# Redesigning an antibody Fv against mycothiol acetyltransferase

The target was mycothiol acetyltransferase from Alphaproteobacteria, possibly a single domain of it. Every structure and outcome here was computed, and none was measured.

Target sequence: MSAALHLARPEDIERLLGLVAAFHKEEGLESTDEARYAALIPLLEGIPHGCIYLIGPARAPLGYVIVTFGWSVEFGGMDGFVDEIYIRPAVRGRGIATEVLIQLPKALATAGLTALHLEVERENETAQRLYTRTGFRPRERYMLMSKTL

Starting Fv: VH: DVQLQESGPSLVKPSQTLSLTCSVTGDSIRLARWSWIRKFPGNRLEYMGYVAAFGDADYNPSLKSRISITRDTSKNQYYLDLNSVTTEDTATYYCANYVLDYWGQGTLVTVSA VL: DIVLTQSPATLSVTPGNSVSLSCRASQSVKYFLHWYQQKSHESPRLLIKYSDQRESGIPSRFRGRGRGTRFRLSINSVETEDFGMYFCQQGGSSTWTFGGGTKLEIK

Structure prediction before any mutation:
Amino acid sequence: MSAALHLARPEDIERLLGLVAAFHKEEGLESTDEARYAALIPLLEGIPHGCIYLIGPARAPLGYVIVTFGWSVEFGGMDGFVDEIYIRPAVRGRGIATEVLIQLPKALATAGLTALHLEVERENETAQRLYTRTGFRPRERYMLMSKTL
Amino acid sequence: DVQLQESGPSLVKPSQTLSLTCSVTGDSIRLARWSWIRKFPGNRLEYMGYVAAFGDADYNPSLKSRISITRDTSKNQYYLDLNSVTTEDTATYYCANYVLDYWGQGTLVTVSA
Amino acid sequence: DIVLTQSPATLSVTPGNSVSLSCRASQSVKYFLHWYQQKSHESPRLLIKYSDQRESGIPSRFRGRGRGTRFRLSINSVETEDFGMYFCQQGGSSTWTFGGGTKLEIK
């Protein structure tokens, strides 16, 4: 089973909408088709705020990963955030996510990113173990706070 | 606003490499995707390919053995190299963003002995 | 490669009249079909993306429609500024291609 990464293109939007809807339902996130399309299509069009990779065969993807880009004074430059990562349930437990979390940071580092961040639910011990063994470390002094504007 | 400007020679001899520069102002090229397109005499447009961050690039198969699109983020420029040109490569060359909604002014390159 | 055939090659029209330009794909491109205008000595200008979505700043007299292999660009009440070349471009395959163009000229 290959965990190849394919930079998603605008023609991938319908496949991607299906995967993102499935992930949002699984996570209990409320989103509409309209909102998902509006958030995804600019990334597929190559705006410089993030990108989307399809995982596995481009025409029959096994999942996706969304990375957004920012700047960190603490880490000394451009950094990234894994906004979403999703593997279809039927193919989980085959090491696909592990391969992605090894390949993607290497590619981002080659392009000059200094750090890669993510969020994980406190109750999701399986995901936390995966992230830890692929090199992510909790920043336990901090929590994420958000204000809707 | 983002602006693109092509530069390079207007005359290239057959068998040489055609090299063009696209200078981008108004935003950084580092994380965006950038295209080259050409228009032949007779109004035929050809998409040549694009370059993006992280080593991602893709080229028109008809040009794949001769084309390279590269970038220099420190200069905010990206480049077209087309090897082994012939008179059939005479065209107006445009740089553009990936989805082709911002275009440069175009530069005519004539390939002639 | 997906071949896009535009017709007619030349379309002569009196300002104020309406026209429809055709673009036909050799195989389905779903809705990934875009329309550009190019006036003499200018760069192409994106008019319509994804078959029917007008770009910001494009007058409402420009309308696109179609899906699959058959697409049309309509211009209601052609104005003198509309004369020039019109190209379709497909983004539904790994190799993007353009149509041969339709020249819109004054009758």

Binder residues carry H: (heavy chain) or L: (light chain), and target residues have no prefix. Numbering is sequential along each chain and follows no antibody scheme.

In the starting model, H:L31 and H:F54 covered a hydrophobic patch around F69. H:R33 hydrogen-bonded to the target backbone, while H:D56 met L7 and Y53. The light chain lay against the helices bearing P10 to E14 and I41 to E45, with L:K49 and L:Y50 engaging E45. Each round was built on and compared with the reference, the best design up to that point.

## Round 1

Per the model, H:R30K + H:F54S + L:F32M probably impaired recognition severely. In CDR-H2, H:F54 had nestled among F69, L108, A111 and L113, whereas serine only grazed T110 and A111. L:M32 kept I13 but lost P10 and E11, and H:K30 still reached M78. H:D56 let go of L7 and Y53. Removing the ring from a hydrophobic patch was the likeliest cost, though it was not tested alone. The starting design remained the reference.

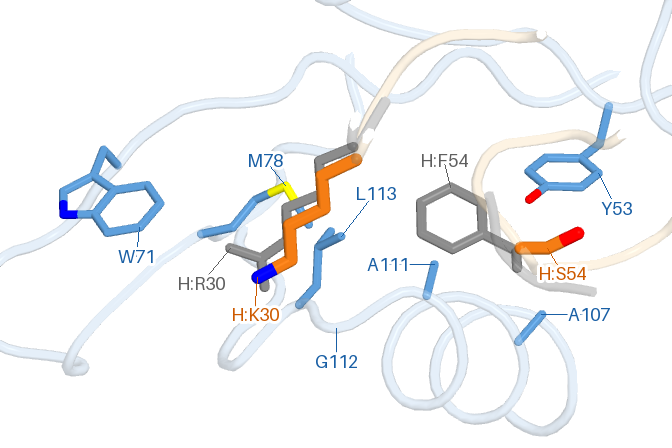
H:F54S and H:R30K near M78, A111 and L113, with old side chains gray, new ones orange and target residues blue. These views use one predicted model apiece and draw its polar contacts as dashes; the discussion ignores those that don't recur across predictions.

## Round 2

After L:Y31F + L:F32L, predicted affinity was higher. In CDR-L1, L:Y31 had hydrogen-bonded to E14; phenylalanine, lacking the hydroxyl, settled against I13 and Y37 instead. L:L32 kept only E11 of its predecessor's partners. Meanwhile L:K30 and L:R67 formed salt bridges with E14. The loop appeared to have found a better match, with a ring on nonpolar surface and positive charges beside the acid. Both changes were carried forward.

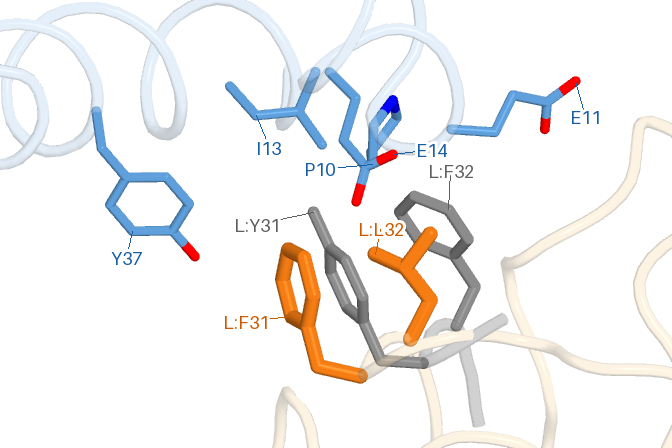
L:Y31F and L:F32L beside P10, E11, I13, E14 and Y37.

## Round 3

For predicted binding, H:L31M + H:V99N was strongly detrimental. Methionine in CDR-H1 touched P48, F69 and M78 as leucine had, and asparagine in CDR-H3 still rested against E45. H:D56, however, lost L7 and Y53. Trading branched hydrophobic side chains for a flexible one and a polar one may have loosened the fit, but the contacts did not explain so large a drop. Neither change was kept.

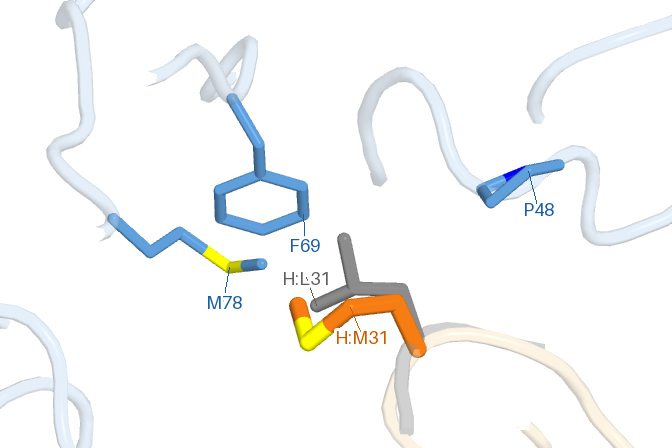
H:L31M against P48, F69 and M78.

## Round 4

H:R33P + L:F31G + L:S93G probably damaged recognition badly, according to the model. The variant could not be placed reliably on the target. H:R33 had lain along L7 and G46, hydrogen-bonding to the backbone of A8, L43 and L44, and proline has no donor to offer. Glycine also removed the L:F31 ring from I13 and Y37, while L:S93 had been marginal. Either of the first two losses might have mattered, and the reference stood.

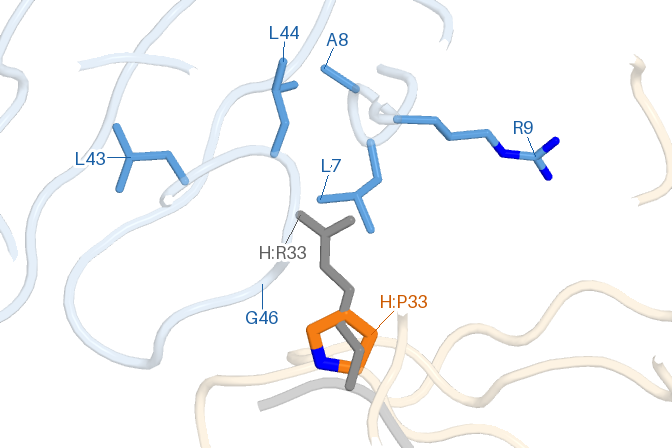
H:R33P among L7, A8, L43, L44 and G46.

## Round 5

With H:Y98V + L:K30N + L:G91H, expected affinity fell sharply, and no dependable binding mode emerged. H:Y98 in CDR-H3 had spanned P10 and E45 and hydrogen-bonded to R9, a job for which valine lacks the reach and the hydroxyl. Asparagine could not reproduce the L:K30 salt bridge to E14, and histidine added bulk near E11. These effects could not be separated, and all three changes were dropped.

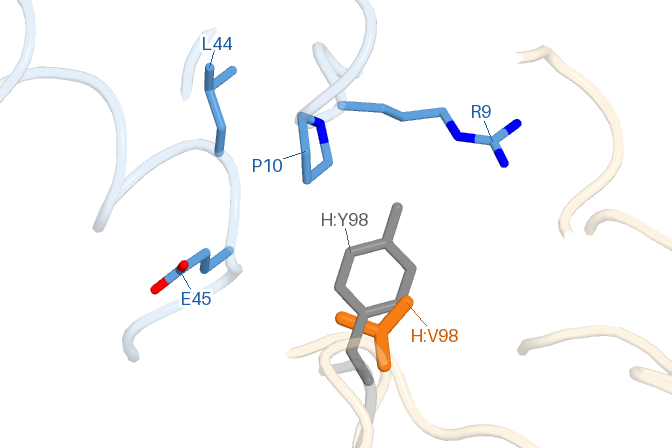
H:Y98V near R9, P10 and E45, with the variant laid onto the earlier design's pose.

## Round 6

H:R33Y + H:A52H + L:Q53T was predicted to be highly detrimental to binding, and the complex became uncertain. H:A52 and L:Q53 had only brushed L7 and Y37, respectively. Tyrosine's single hydroxyl probably could not replace the fan of hydrogen bonds from H:R33, although histidine might also have crowded L7. The reference was unchanged.

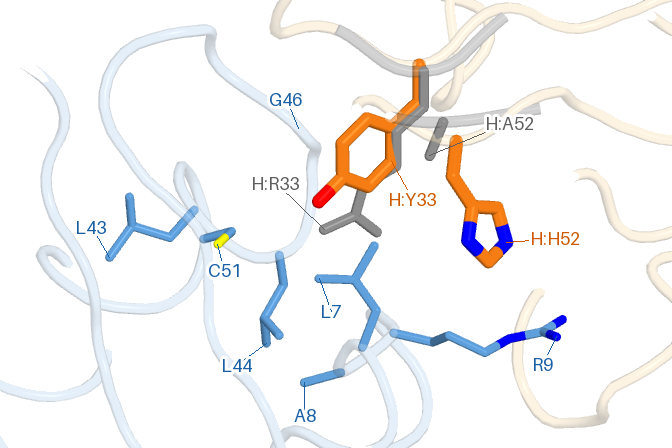
H:R33Y and H:A52H near L7, A8, L43, L44 and C51.

## Round 7

In the model, H:R33F + L:L32F greatly weakened recognition, leaving no trustworthy placement. The light-chain change, beside E11, restored a residue that the starting design had accommodated. Suspicion therefore fell on H:F33, whose ring offered bulk but no hydrogen bonds to the target backbone. The pair was discarded.

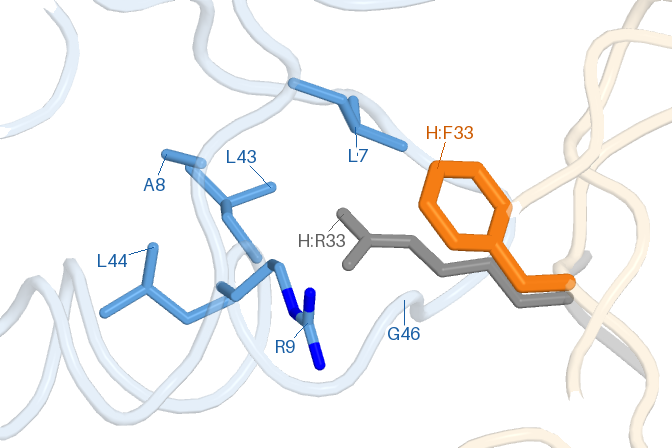
H:R33F near A8, L43, L44 and G46, with the variant laid onto the earlier design's pose.

## Round 8

After H:R30S + L:G91A, computed affinity was about the same. In the reference, H:R30 touched M78 and hydrogen-bonded to the backbone of A111 and G112; serine made no lasting contact. L:A91 skimmed E11 just as glycine had. This CDR-H1 arginine thus seemed dispensable despite its hydrogen bonds. With nothing gained, the reference stayed.

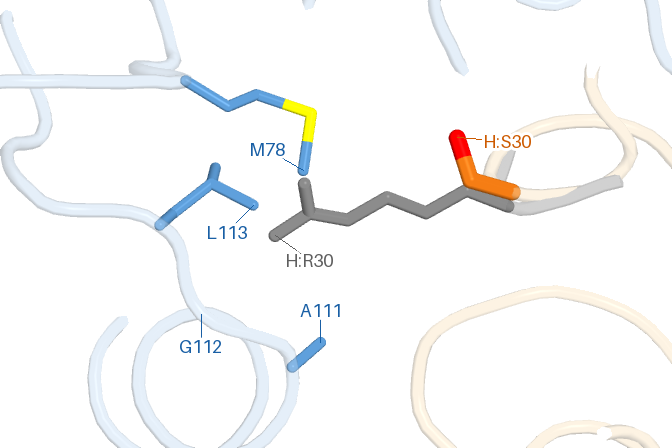
H:R30S beside M78, A111 and G112.

## Round 9

For binding, H:R30A + H:R33Q + L:Q53T was modelled as very detrimental, and the Fv found no convincing position. Shortening H:R30 had just been tolerated, and L:Q53 hardly met the target, which pointed to H:R33Q. Glutamine can donate hydrogen bonds, but it is shorter and uncharged, and probably could not bridge A8, L43 and L44. Nothing was retained.

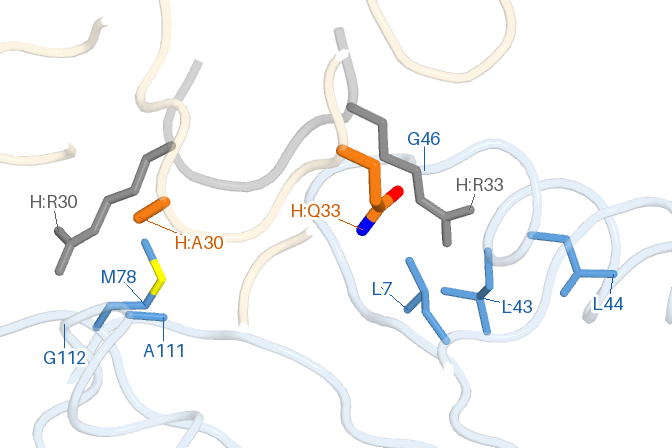
H:R33Q and H:R30A with L7, L43, L44, M78 and A111.

## Round 10

Per the model, H:A32R + H:Y50W + L:G91L probably enhanced recognition. All three positions had made only glancing contact. Now H:R32 leaned on P48, H:W50 in CDR-H2 covered L7 and R9, and L:L91 in CDR-L3 reached P10. L:W96 also gained P10, and L:F31 gained E14. Larger side chains apparently filled spare room at the interface, though none could be credited individually. This variant became the reference.

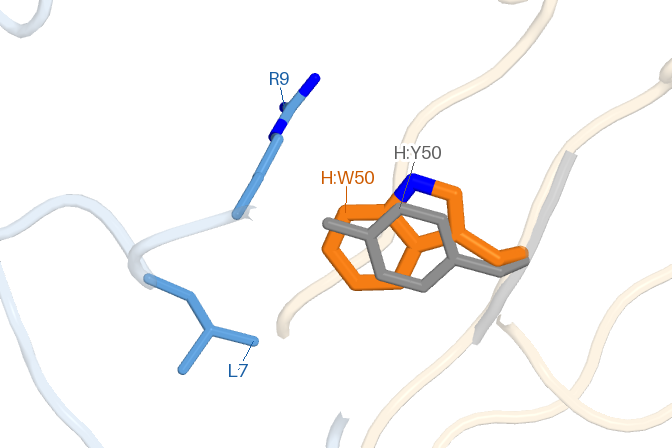
H:Y50W beside L7 and R9.

## Round 11

After H:A53P + H:D58N + H:V99I, predicted affinity rose. H:D58 in CDR-H2 had formed a salt bridge with R9, which asparagine scarcely touched. R9 instead hydrogen-bonded to the L:S94 backbone and to H:Y98, the latter a bond also seen in an earlier model. H:I99 stayed against E45. H:P53, like alanine, made no persistent contact, but may have stiffened its loop. The source of the gain was unclear, though the salt bridge seemed expendable. All three changes were carried forward.

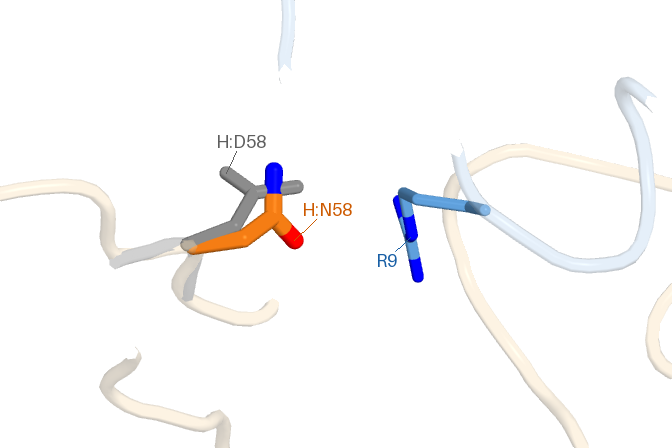
H:D58N next to R9.

## Round 12

H:R33D + L:L91N was heavily detrimental to predicted binding, and the model settled on no reliable arrangement. Aspartate put a short, negative side chain where arginine had donated hydrogen bonds to the backbone, presumably facing carbonyl oxygens that would repel it. Asparagine also replaced the leucine against P10 with a polar group. Both changes were set aside.

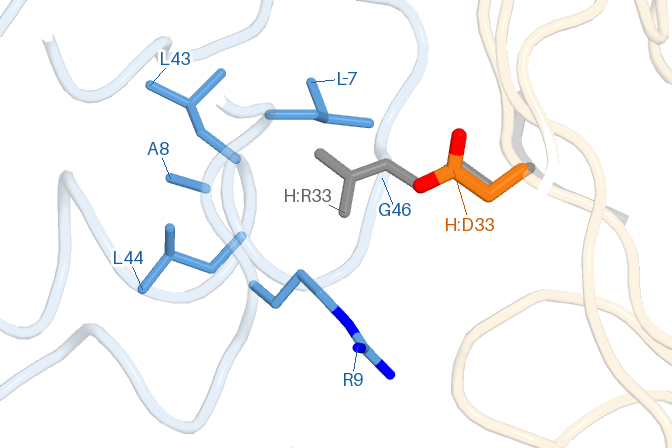
H:R33D near A8, L43 and L44, with the variant laid onto the earlier design's pose.

## Round 13

By the model's account, H:L31S + L:S93H probably impaired recognition a great deal. H:S31 still met P48 and F69 and added a hydrogen bond to the P48 backbone, but lost M78. L:H93 remained marginal near E11. As with methionine at H:31, H:D56 came away from L7 and Y53, suggesting that leucine's particular shape helped seat the heavy chain. The reference held.

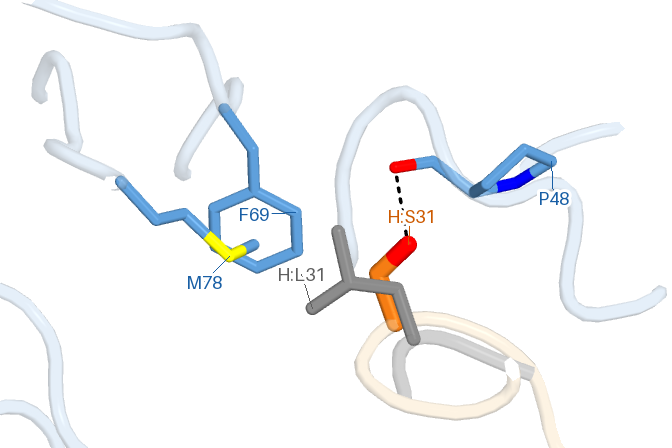
H:L31S against P48, F69 and M78.

## Round 14

After H:W50L + L:K49Y, expected affinity was far lower. Neither new residue held a contact: the indole's coverage of L7 and R9 disappeared, as did the salt bridge from framework residue L:K49 to E45. H:F54 also lost L113, and H:D56 lost L7 and Y53. Removing support from both chains plausibly shifted the Fv. The changes were not kept.

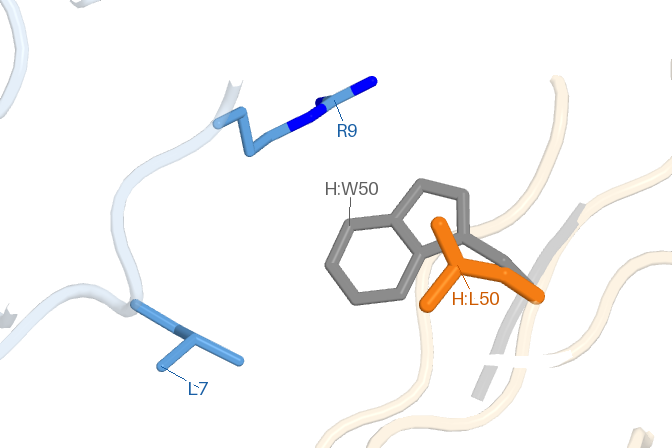
H:W50L beside L7 and R9.

## The resulting design

The round 11 design was the best overall, with a confidently modelled interface and much better predicted binding than the start. It carried H:A32R + H:Y50W + H:A53P + H:D58N + H:V99I + L:Y31F + L:F32L + L:G91L.

Final Fv: VH: DVQLQESGPSLVKPSQTLSLTCSVTGDSIRLRRWSWIRKFPGNRLEYMGWVAPFGDANYNPSLKSRISITRDTSKNQYYLDLNSVTTEDTATYYCANYILDYWGQGTLVTVSA VL: DIVLTQSPATLSVTPGNSVSLSCRASQSVKFLLHWYQQKSHESPRLLIKYSDQRESGIPSRFRGRGRGTRFRLSINSVETEDFGMYFCQQLGSSTWTFGGGTKLEIK

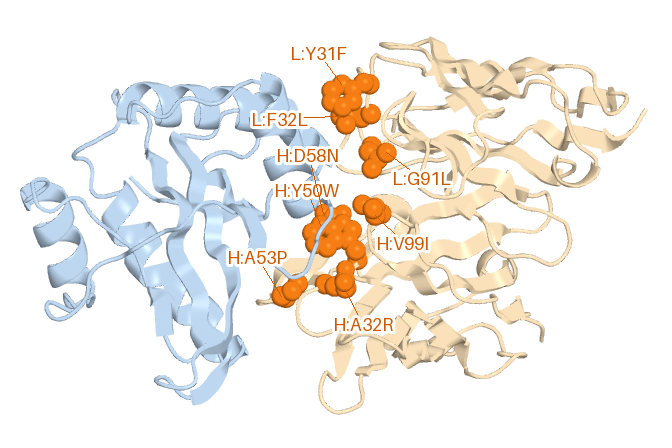
The whole final complex, with the target pale blue, the binder pale orange and side chains that differ from the start as orange spheres.

## What this target wants

Because changes came in groups, each preference is an inference. Most consistently, the predictions favored arginine at H:33, donating hydrogen bonds to the backbone of A8, L43 and L44. Every variant that replaced it lost a reliable placement.

They also favored well-fitted nonpolar side chains: H:L31 and H:F54 on the F69 patch, H:W50 over L7 and R9, L:L91 at P10, L:F31 against I13 and Y37, and H:Y98 spanning P10 and E45. The target's acids suited positive partners, L:K30 and L:R67 for E14 and L:K49 for E45, with L:Y50 and a branched hydrophobic residue at H:99 also meeting E45. The H:R30 contacts and the H:D58 salt bridge appeared optional.

The predictions argued against substituting H:R33, putting small or polar residues on the F69 patch, and removing the positive charges facing E14 and E45. Separation of H:D56 from L7 and Y53 was a recurring warning sign, even when the changed residues kept their own contacts.